Designing a minibinder against a DUF488 protein

A tryptophan on a loop, with a valine beside it and lysines and arginines around it, marked the binding site on this target, a bacterial DUF488 domain-containing protein.

Target sequence: MLKLKRVYDGVSQQDGKRILVDGVWPRGIKKEDLEHDEWYKDIAPSADLRKWFDHDADKWEEFKKKYKKELKNQKELVDKIKEDADGHNVTLLYAAKETEHNQAVVIKEYIDGK

Starting minibinder, 74 residues: QSEEERRELLLRIKREILRLLVRFIEENGSISESIFDDFAEVAEDIFFENDFFDEGNDFLDELEEILEEEELFQ

This is the structural model for those sequences.
């Protein structure tokens, strides 16, 4: 099962494999303090796309469309997440305060076939 | 590399990164969170390549705190 969680929320045994999907390391967390199995830095939105979006909710639908195009170029990482989530829990970790309009939501939609 | 040489390298990297950030703010008046994230991504690459993971992240945390306190985020 593919799940989403902020890095600042608590760790649960039900998280399963924990994958950081930010392009930048989370502020305020030391390397040893973030419980994670992988950092898929390259799956994150491009710097240009992040700057253009700038957390603007009015751009959300266009952001999803643009970012899904970028995800087509990250097939290896996307396929790893799909394989790991087949029969096991996988949690995508993100730092953004916005829980509904972030890159982890789009990755989940992409993998779910939406 | 001696501990002193490593310390000098870390200080040199911090100074250069700080100089670039200050120049950006002087030219623009403020910085957005997304532009700071782009800046941080580049800075992280430099720090991590030189084995300064926690030192670099601590420095970037300090910079973010200063920008918040000075109200320099737009």
């Amino acid at each position: 099962m593919l799940k989403l969680k902020r890095v600042y929320d608590g760790v649960s045994q039900q998280d399963g494999k924990r994958i950081l999907v930010d392009g930048v390391w989370p502020r305020g967390i030391k390397k040893e303090d973030l419980e994670h199995d992988e950092w898929y830095k390259d799956i994150a939105p491009s710097a240009d796309l992040r700057k253009w979006f700038d957390h603007d909710a009015d751009k959300w639908e266009e952001f999803k469309k643009k970012y899904k195009k970028e995800l087509k170029n990250q097939k290896e990482l996307v396929d790893k997440i799909k394989e790991d989530a087949d029969g096991h829990n996988v949690t995508l970790l993100y730092a953004a305060k916005e829980t509904e309009h972030n890159q982890a939501v789009v990755i989940k939609e992409y993998i779910d076939g939406k | 590399q001696s501990e002193e040489e490593r310390r000098e390298l870390l200080l040199r990297i911090k100074r250069e990164i700080l100089r670039l950030l200050v120049r950006f703010i002087e030219e623009n008046g403020s910085i957005s969170e997304s532009i700071f994230d782009d800046f941080a991504e580049v800075a992280e690459d430099i720090f991590f390549e030189n084995d300064f993971f926690d030192e670099g992240n601590d420095f970037l945390d300090e910079l973010e705190e200063i920008l918040e306190e000075e109200e320099l985020f737009q």

All structures and binding effects described here were predicted by computation, not measured.

The binder's second helix lay against the target's Val24, Trp25 and Trp39 and offered acidic side chains to its Arg27, Lys41, Arg50 and Lys51. The third helix followed the target from Trp25 to Lys31. At each step, a script changed the best design so far, here called the template.

Step 1. Lysine in place of Glu44, with valine in place of the binder's Asp54, was predicted to weaken binding greatly. Glu44 had hydrogen-bonded to the backbone of the target's Trp25 and paired with its Arg27, while Asp54 had bonded to the target backbone at Lys31. No reliable pose emerged. Lysine near arginine may have been repelled, but either change could have been responsible.

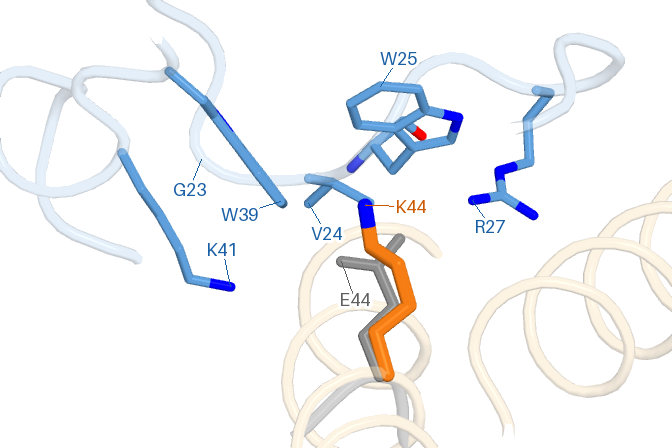
Lysine (orange) in place of Glu44 (gray), overlaid on the template near the target's Val24, Trp25 and Arg27 (blue). The close-ups each come from a single predicted structure, whose polar contacts are dashed; some don't hold up in repeat predictions, and the text doesn't count them.

Step 2. Tyrosine in place of Asp37, on the second helix, scored above the template and was carried forward. The aspartate had only grazed the target's Val24 and Arg50. Tyrosine rested against Val24, probably because its ring offered a broader nonpolar surface, and the binder's neighboring Asp38 gained a salt bridge to Arg50.

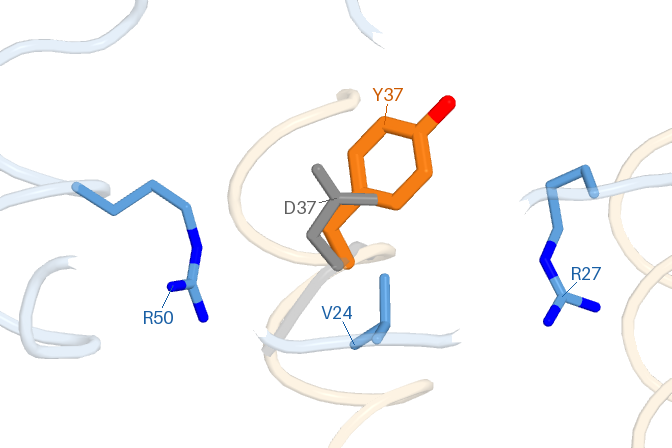
Tyrosine in place of Asp37, with the target's Val24, Arg27 and Arg50.

Step 3. With serine in place of Glu41 and aspartate in place of Leu60, the design was predicted to bind far worse. Glu41 had touched the target's Val24 and paired with its Arg50, and Leu60 had leaned on its Arg27. The variant could not be placed with confidence, perhaps because the small polar replacements supplied too little packing.

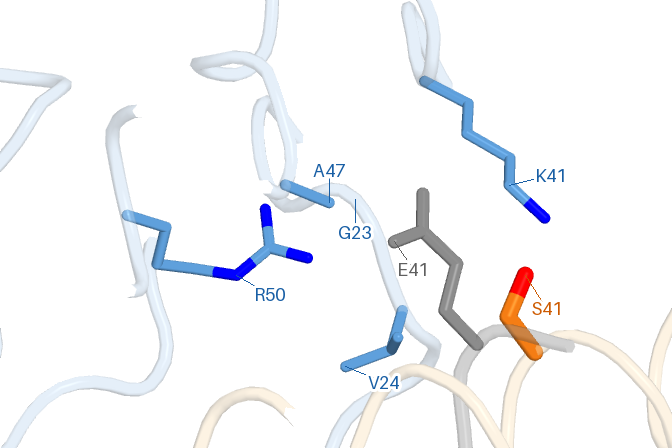
Serine in place of Glu41, overlaid on the template near the target's Val24, Lys41 and Arg50.

Step 4. Tyrosine in place of Glu44 and tryptophan in place of Leu60 scored far below the template. Both original residues had contacted the target's Arg27, and Glu44 had also paired with its Lys41. Two bulky rings may have crowded the loop, though there was no dependable pose to confirm it.

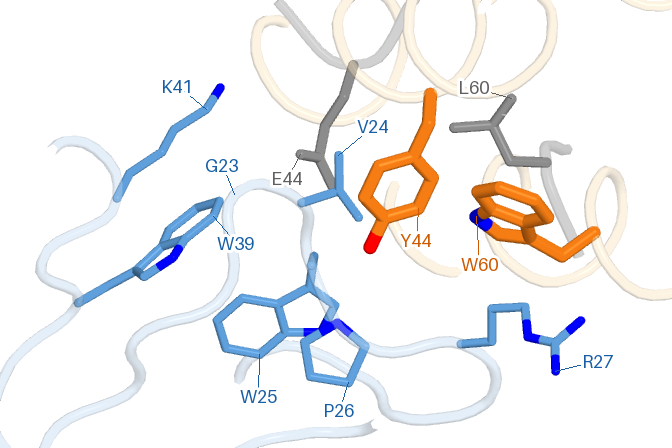
Tyrosine in place of Glu44 and tryptophan in place of Leu60, with the target's Trp25 and Arg27.

Step 5. Arginine in place of Ser34, together with tryptophan in place of Asp38, was predicted to diminish binding sharply. Ser34 had hydrogen-bonded to the target's Asp54, and Asp38 had formed salt bridges with its Arg50 and Lys51. The new arrangement was uncertain, but removing an acid and adding a positive charge probably suited this basic patch poorly.

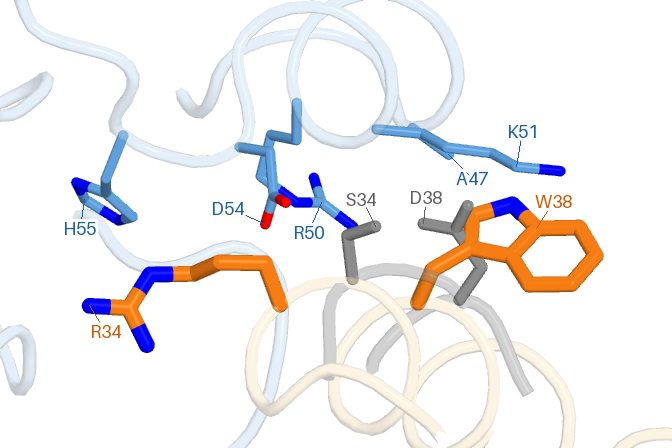
Arginine in place of Ser34 and tryptophan in place of Asp38, with the target's Arg50, Lys51 and Asp54.

Step 6. Leucine in place of Glu44 and arginine in place of the binder's Asp54 made a design far inferior by the score. Neither new side chain could accept a hydrogen bond, so the links to the target backbone at Trp25 and Lys31 were plausibly lost. No trustworthy pose remained to inspect.

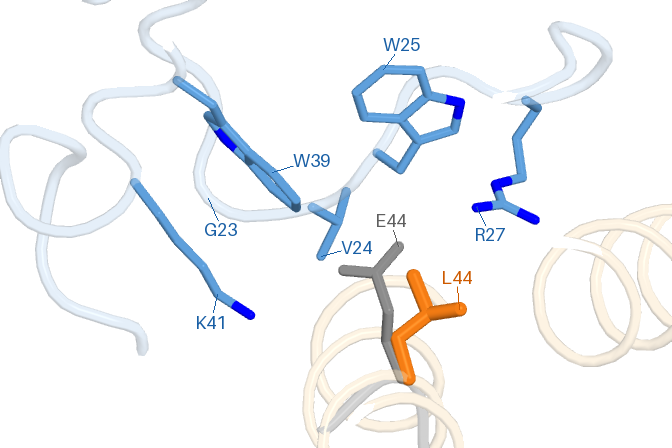
Leucine in place of Glu44, overlaid on the template near the target's Val24, Trp25 and Arg27.

Step 7. Leucine in place of Glu44, this time with glutamine in place of Asn57, was predicted to bind much worse. Asn57 had touched the target's Trp25 and hydrogen-bonded to its Arg27, whereas the variant had no well-defined placement. Repeated losses cast suspicion on position 44, although it had never been changed alone.

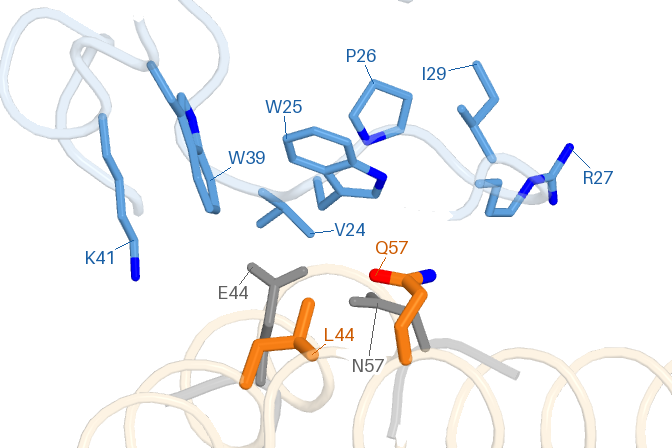
Leucine in place of Glu44 and glutamine in place of Asn57, with the target's Val24, Trp25 and Arg27.

Step 8. Glutamine in place of Glu44 and aspartate in place of Glu65 were predicted to strengthen binding, and both entered the template. Gln44 gave up its salt bridges but still nestled against the target's Val24 and Trp25 and kept the backbone hydrogen bond. Asp65 paired with the target's Arg27, where Glu65 had made no lasting contact, while the binder's Asn57 and Leu60 let go of that arginine. The binder's Glu41 also gained a salt bridge to the target's Lys41. Neither change could be credited alone, but shape and hydrogen bonding seemed to matter more than charge at position 44.

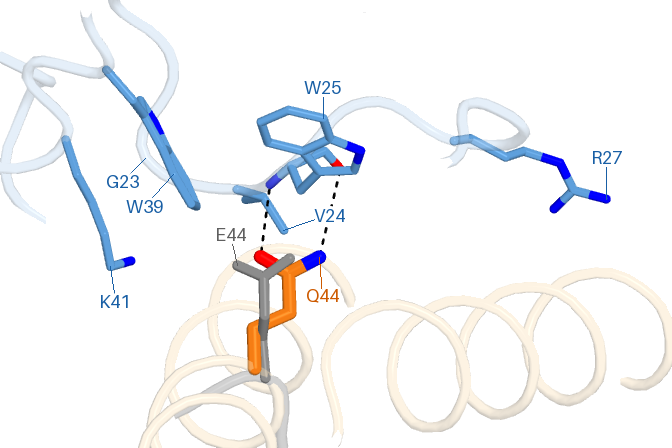
Glutamine in place of Glu44, with the target's Val24, Trp25, Arg27 and Lys41.

Step 9. Aspartate in place of Ile35, with valine in place of Ala40, was predicted to boost binding, and this design became the template. Ile35 had simply rested against the target's Lys51, whereas aspartate formed a salt bridge with it. Valine packed against the target's Val24, which alanine had hardly reached. The binder's Phe48 also gained contact with the target's Trp25, although binder residues Ser34 and Tyr37 lost hydrogen bonds. Matched charges, fuller packing or both could explain the gain.

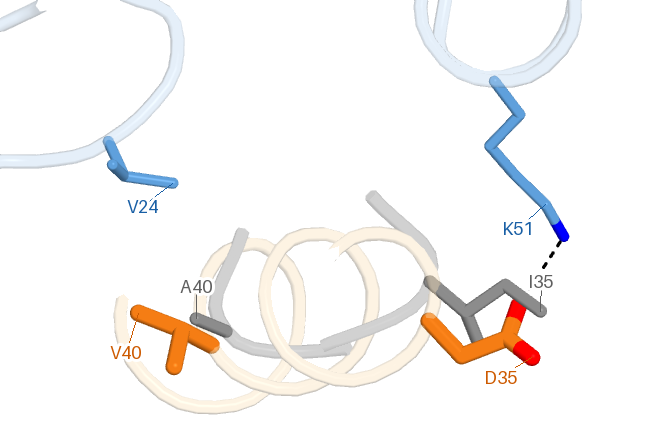
Aspartate in place of Ile35 and valine in place of Ala40, with the target's Val24 and Lys51.

Step 10. Serine in place of Asn57 scored about level with the template and was not kept. By now the asparagine only brushed the target's Trp25, and serine did the same, so little seemed to depend on it.

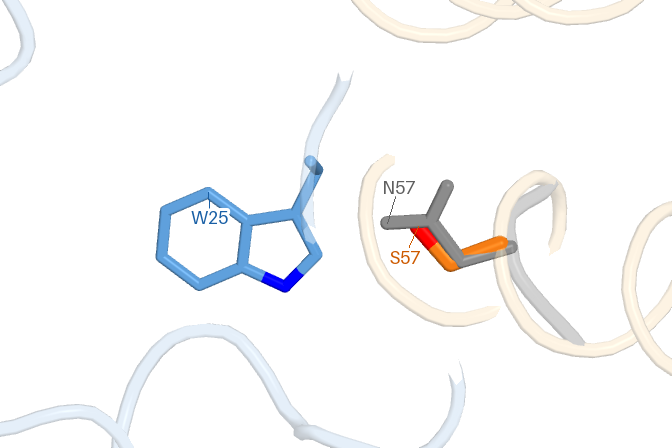
Serine in place of Asn57, with the target's Trp25.

Step 11. Leucine in place of the binder's Asp54 and tyrosine in place of Asn57 were predicted to weaken binding severely. Asp54 had touched the target's Lys30 and hydrogen-bonded to its backbone at Lys31, a bond leucine's side chain could not make. Tyrosine may also have been too large where serine had fitted. Without a reliable pose, both explanations stayed open.

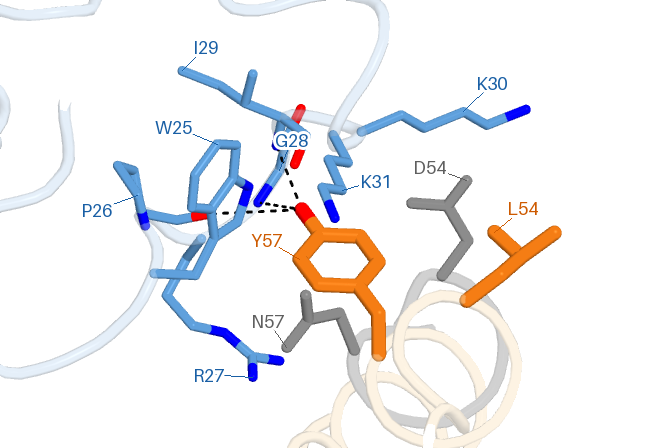
Leucine in place of Asp54 and tyrosine in place of Asn57, with target residues Trp25 through Lys31.

Step 12. Isoleucine in place of Leu20 and valine in place of Leu67 left predicted binding about the same, and the template stood. These positions, on the first and third helices, had no persistent contact with the target before or after.

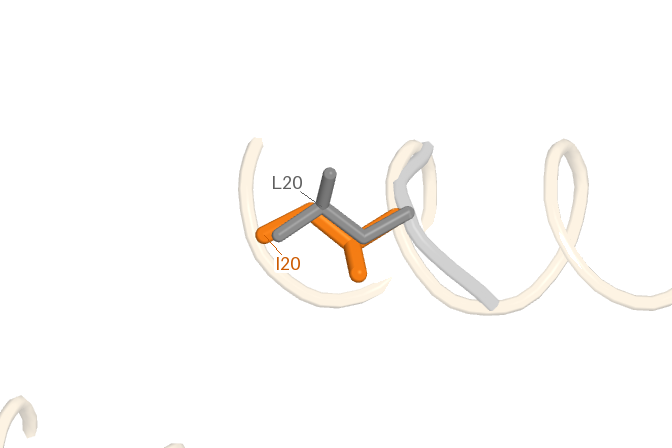
Isoleucine in place of Leu20, with no target residue close enough to draw.

Step 13. Aspartate in place of Tyr37, restoring the starting residue, scored below the template. Tyrosine had lain against the target's Val24 and Arg50, and aspartate scarcely reached either. The binder's Glu41 regained a salt bridge to Arg50, but that apparently did not make up for the missing ring.

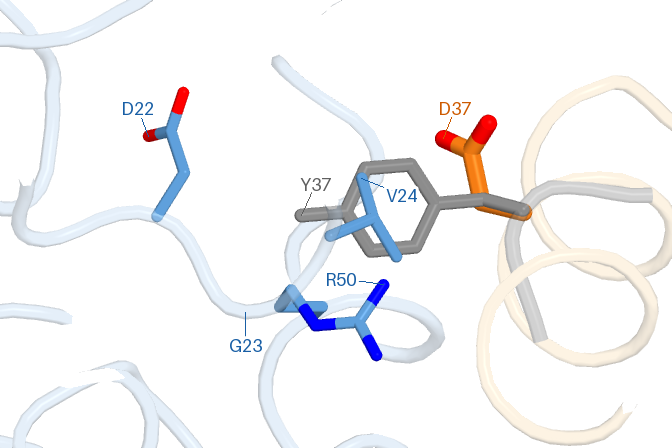
Aspartate in place of Tyr37, with the target's Val24 and Arg50.

Step 14. Lysine in place of Arg6 and glutamate in place of Asp58 made little difference to the score and were set aside. Position 6 had no steady partner on the target either way. Glu58 lost the salt bridge that Asp58 had made with the target's Lys30, suggesting that this pairing was dispensable.

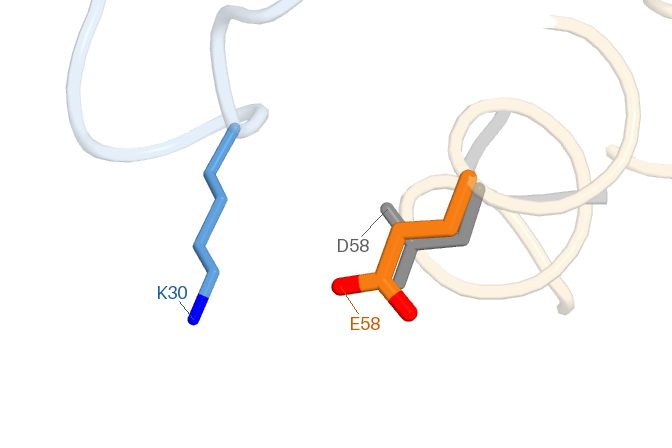
Glutamate in place of Asp58, with the target's Lys30.

Step 15. With leucine in place of Val40, the design was predicted to bind about as well, so valine stayed. Despite its size, leucine only skimmed the target's Val24. The binder's Tyr37 gained a hydrogen bond to that residue's backbone, which may have offset the looser packing.

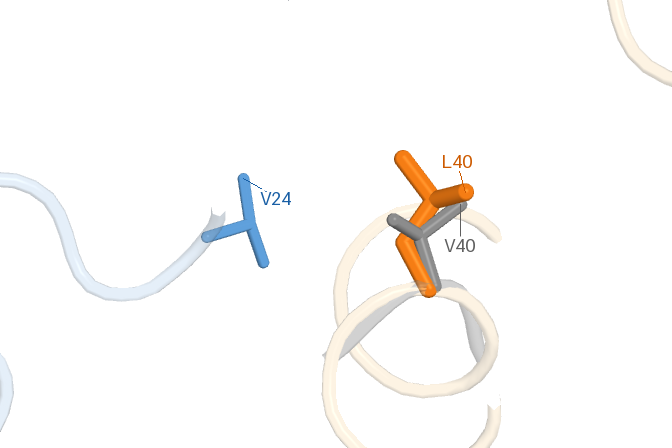
Leucine in place of Val40, with the target's Val24.

Step 16. Leucine in place of Phe48 was inferior by the score. Phenylalanine had spanned the target's Trp25 and Trp39, while leucine reached only Trp39. Both side chains are nonpolar, so the ring's breadth probably made the difference.

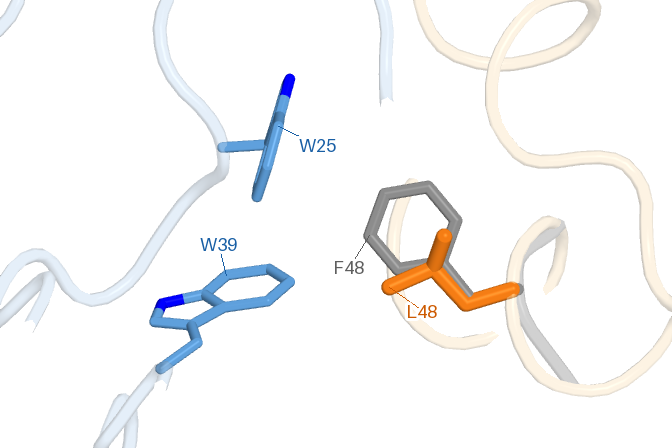
Leucine in place of Phe48, with the target's Trp25 and Trp39.

Step 17. Arginine in place of Tyr37 was predicted to diminish binding. It preserved contact with the target's Val24 and Arg50 but brought a positive charge close to the latter. Together with the aspartate result, this suggested that the position needed bulk without charge repulsion.

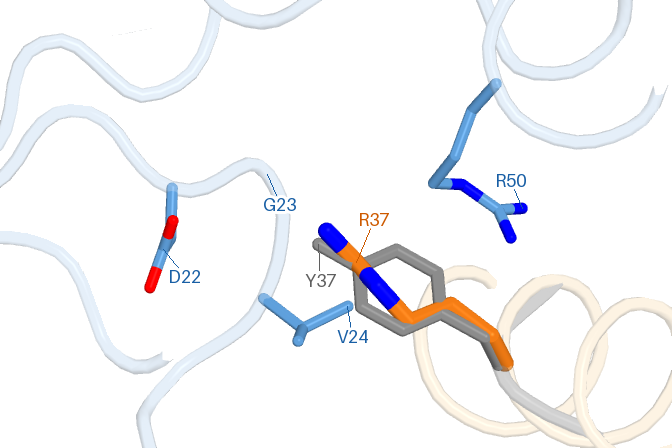
Arginine in place of Tyr37, with the target's Val24 and Arg50.

Step 18. Isoleucine in place of Leu20, with tyrosine in place of Phe59, scored roughly even with the template and was not adopted. Neither the old nor the new side chains engaged the target consistently.

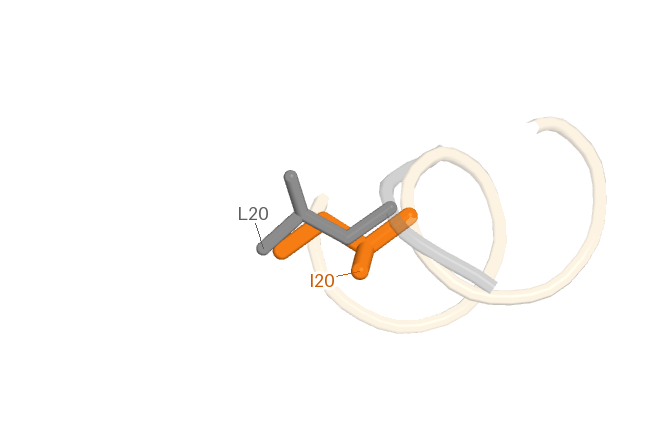
Isoleucine in place of Leu20, with no target residue near enough to show.

The best design came from step 9 and scored far above the start, with a confidently predicted interface. It carried Asp35, Tyr37, Val40, Gln44 and Asp65.

Final sequence: QSEEERRELLLRIKREILRLLVRFIEENGSISESDFYDFVEVAQDIFFENDFFDEGNDFLDELEDILEEEELFQ

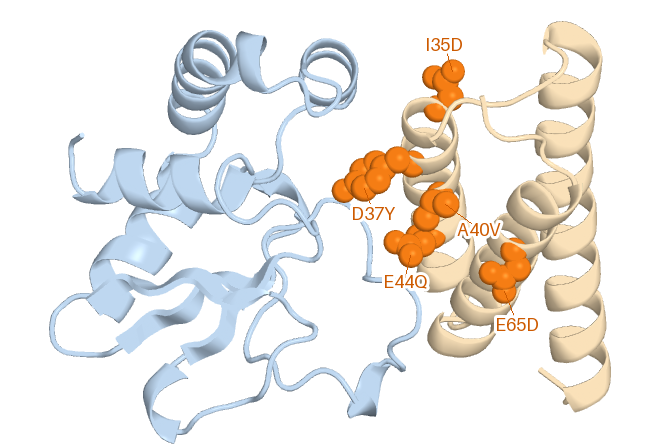
The final complex, with the target pale blue, the binder pale orange and the changed side chains as orange spheres.

The predictions favored a binder that covered the target's nonpolar center with its second helix. The clearest evidence, from single changes, supported aromatic rings: Tyr37 against the target's Val24 and Arg50, and Phe48 across its Trp25 and Trp39. Binder position 40 accepted valine or leucine. Hydrogen bonds to the target backbone, from glutamine or glutamate at binder position 44 and aspartate at 54, also appeared important, though that evidence came only from paired changes.

Around this center, the favored design set acids against the target's bases: Asp35 and Asp38 toward the patch of Arg50 and Lys51, Glu41 and Asp45 toward Lys41, and Glu64 and Asp65 toward Arg27. Conservative changes away from the interface offered no clear gain. The predictions argued against giving up either aromatic ring, putting positive charge beside the target's basic residues, or trading the backbone-bonding side chains for greasy or bulky ones.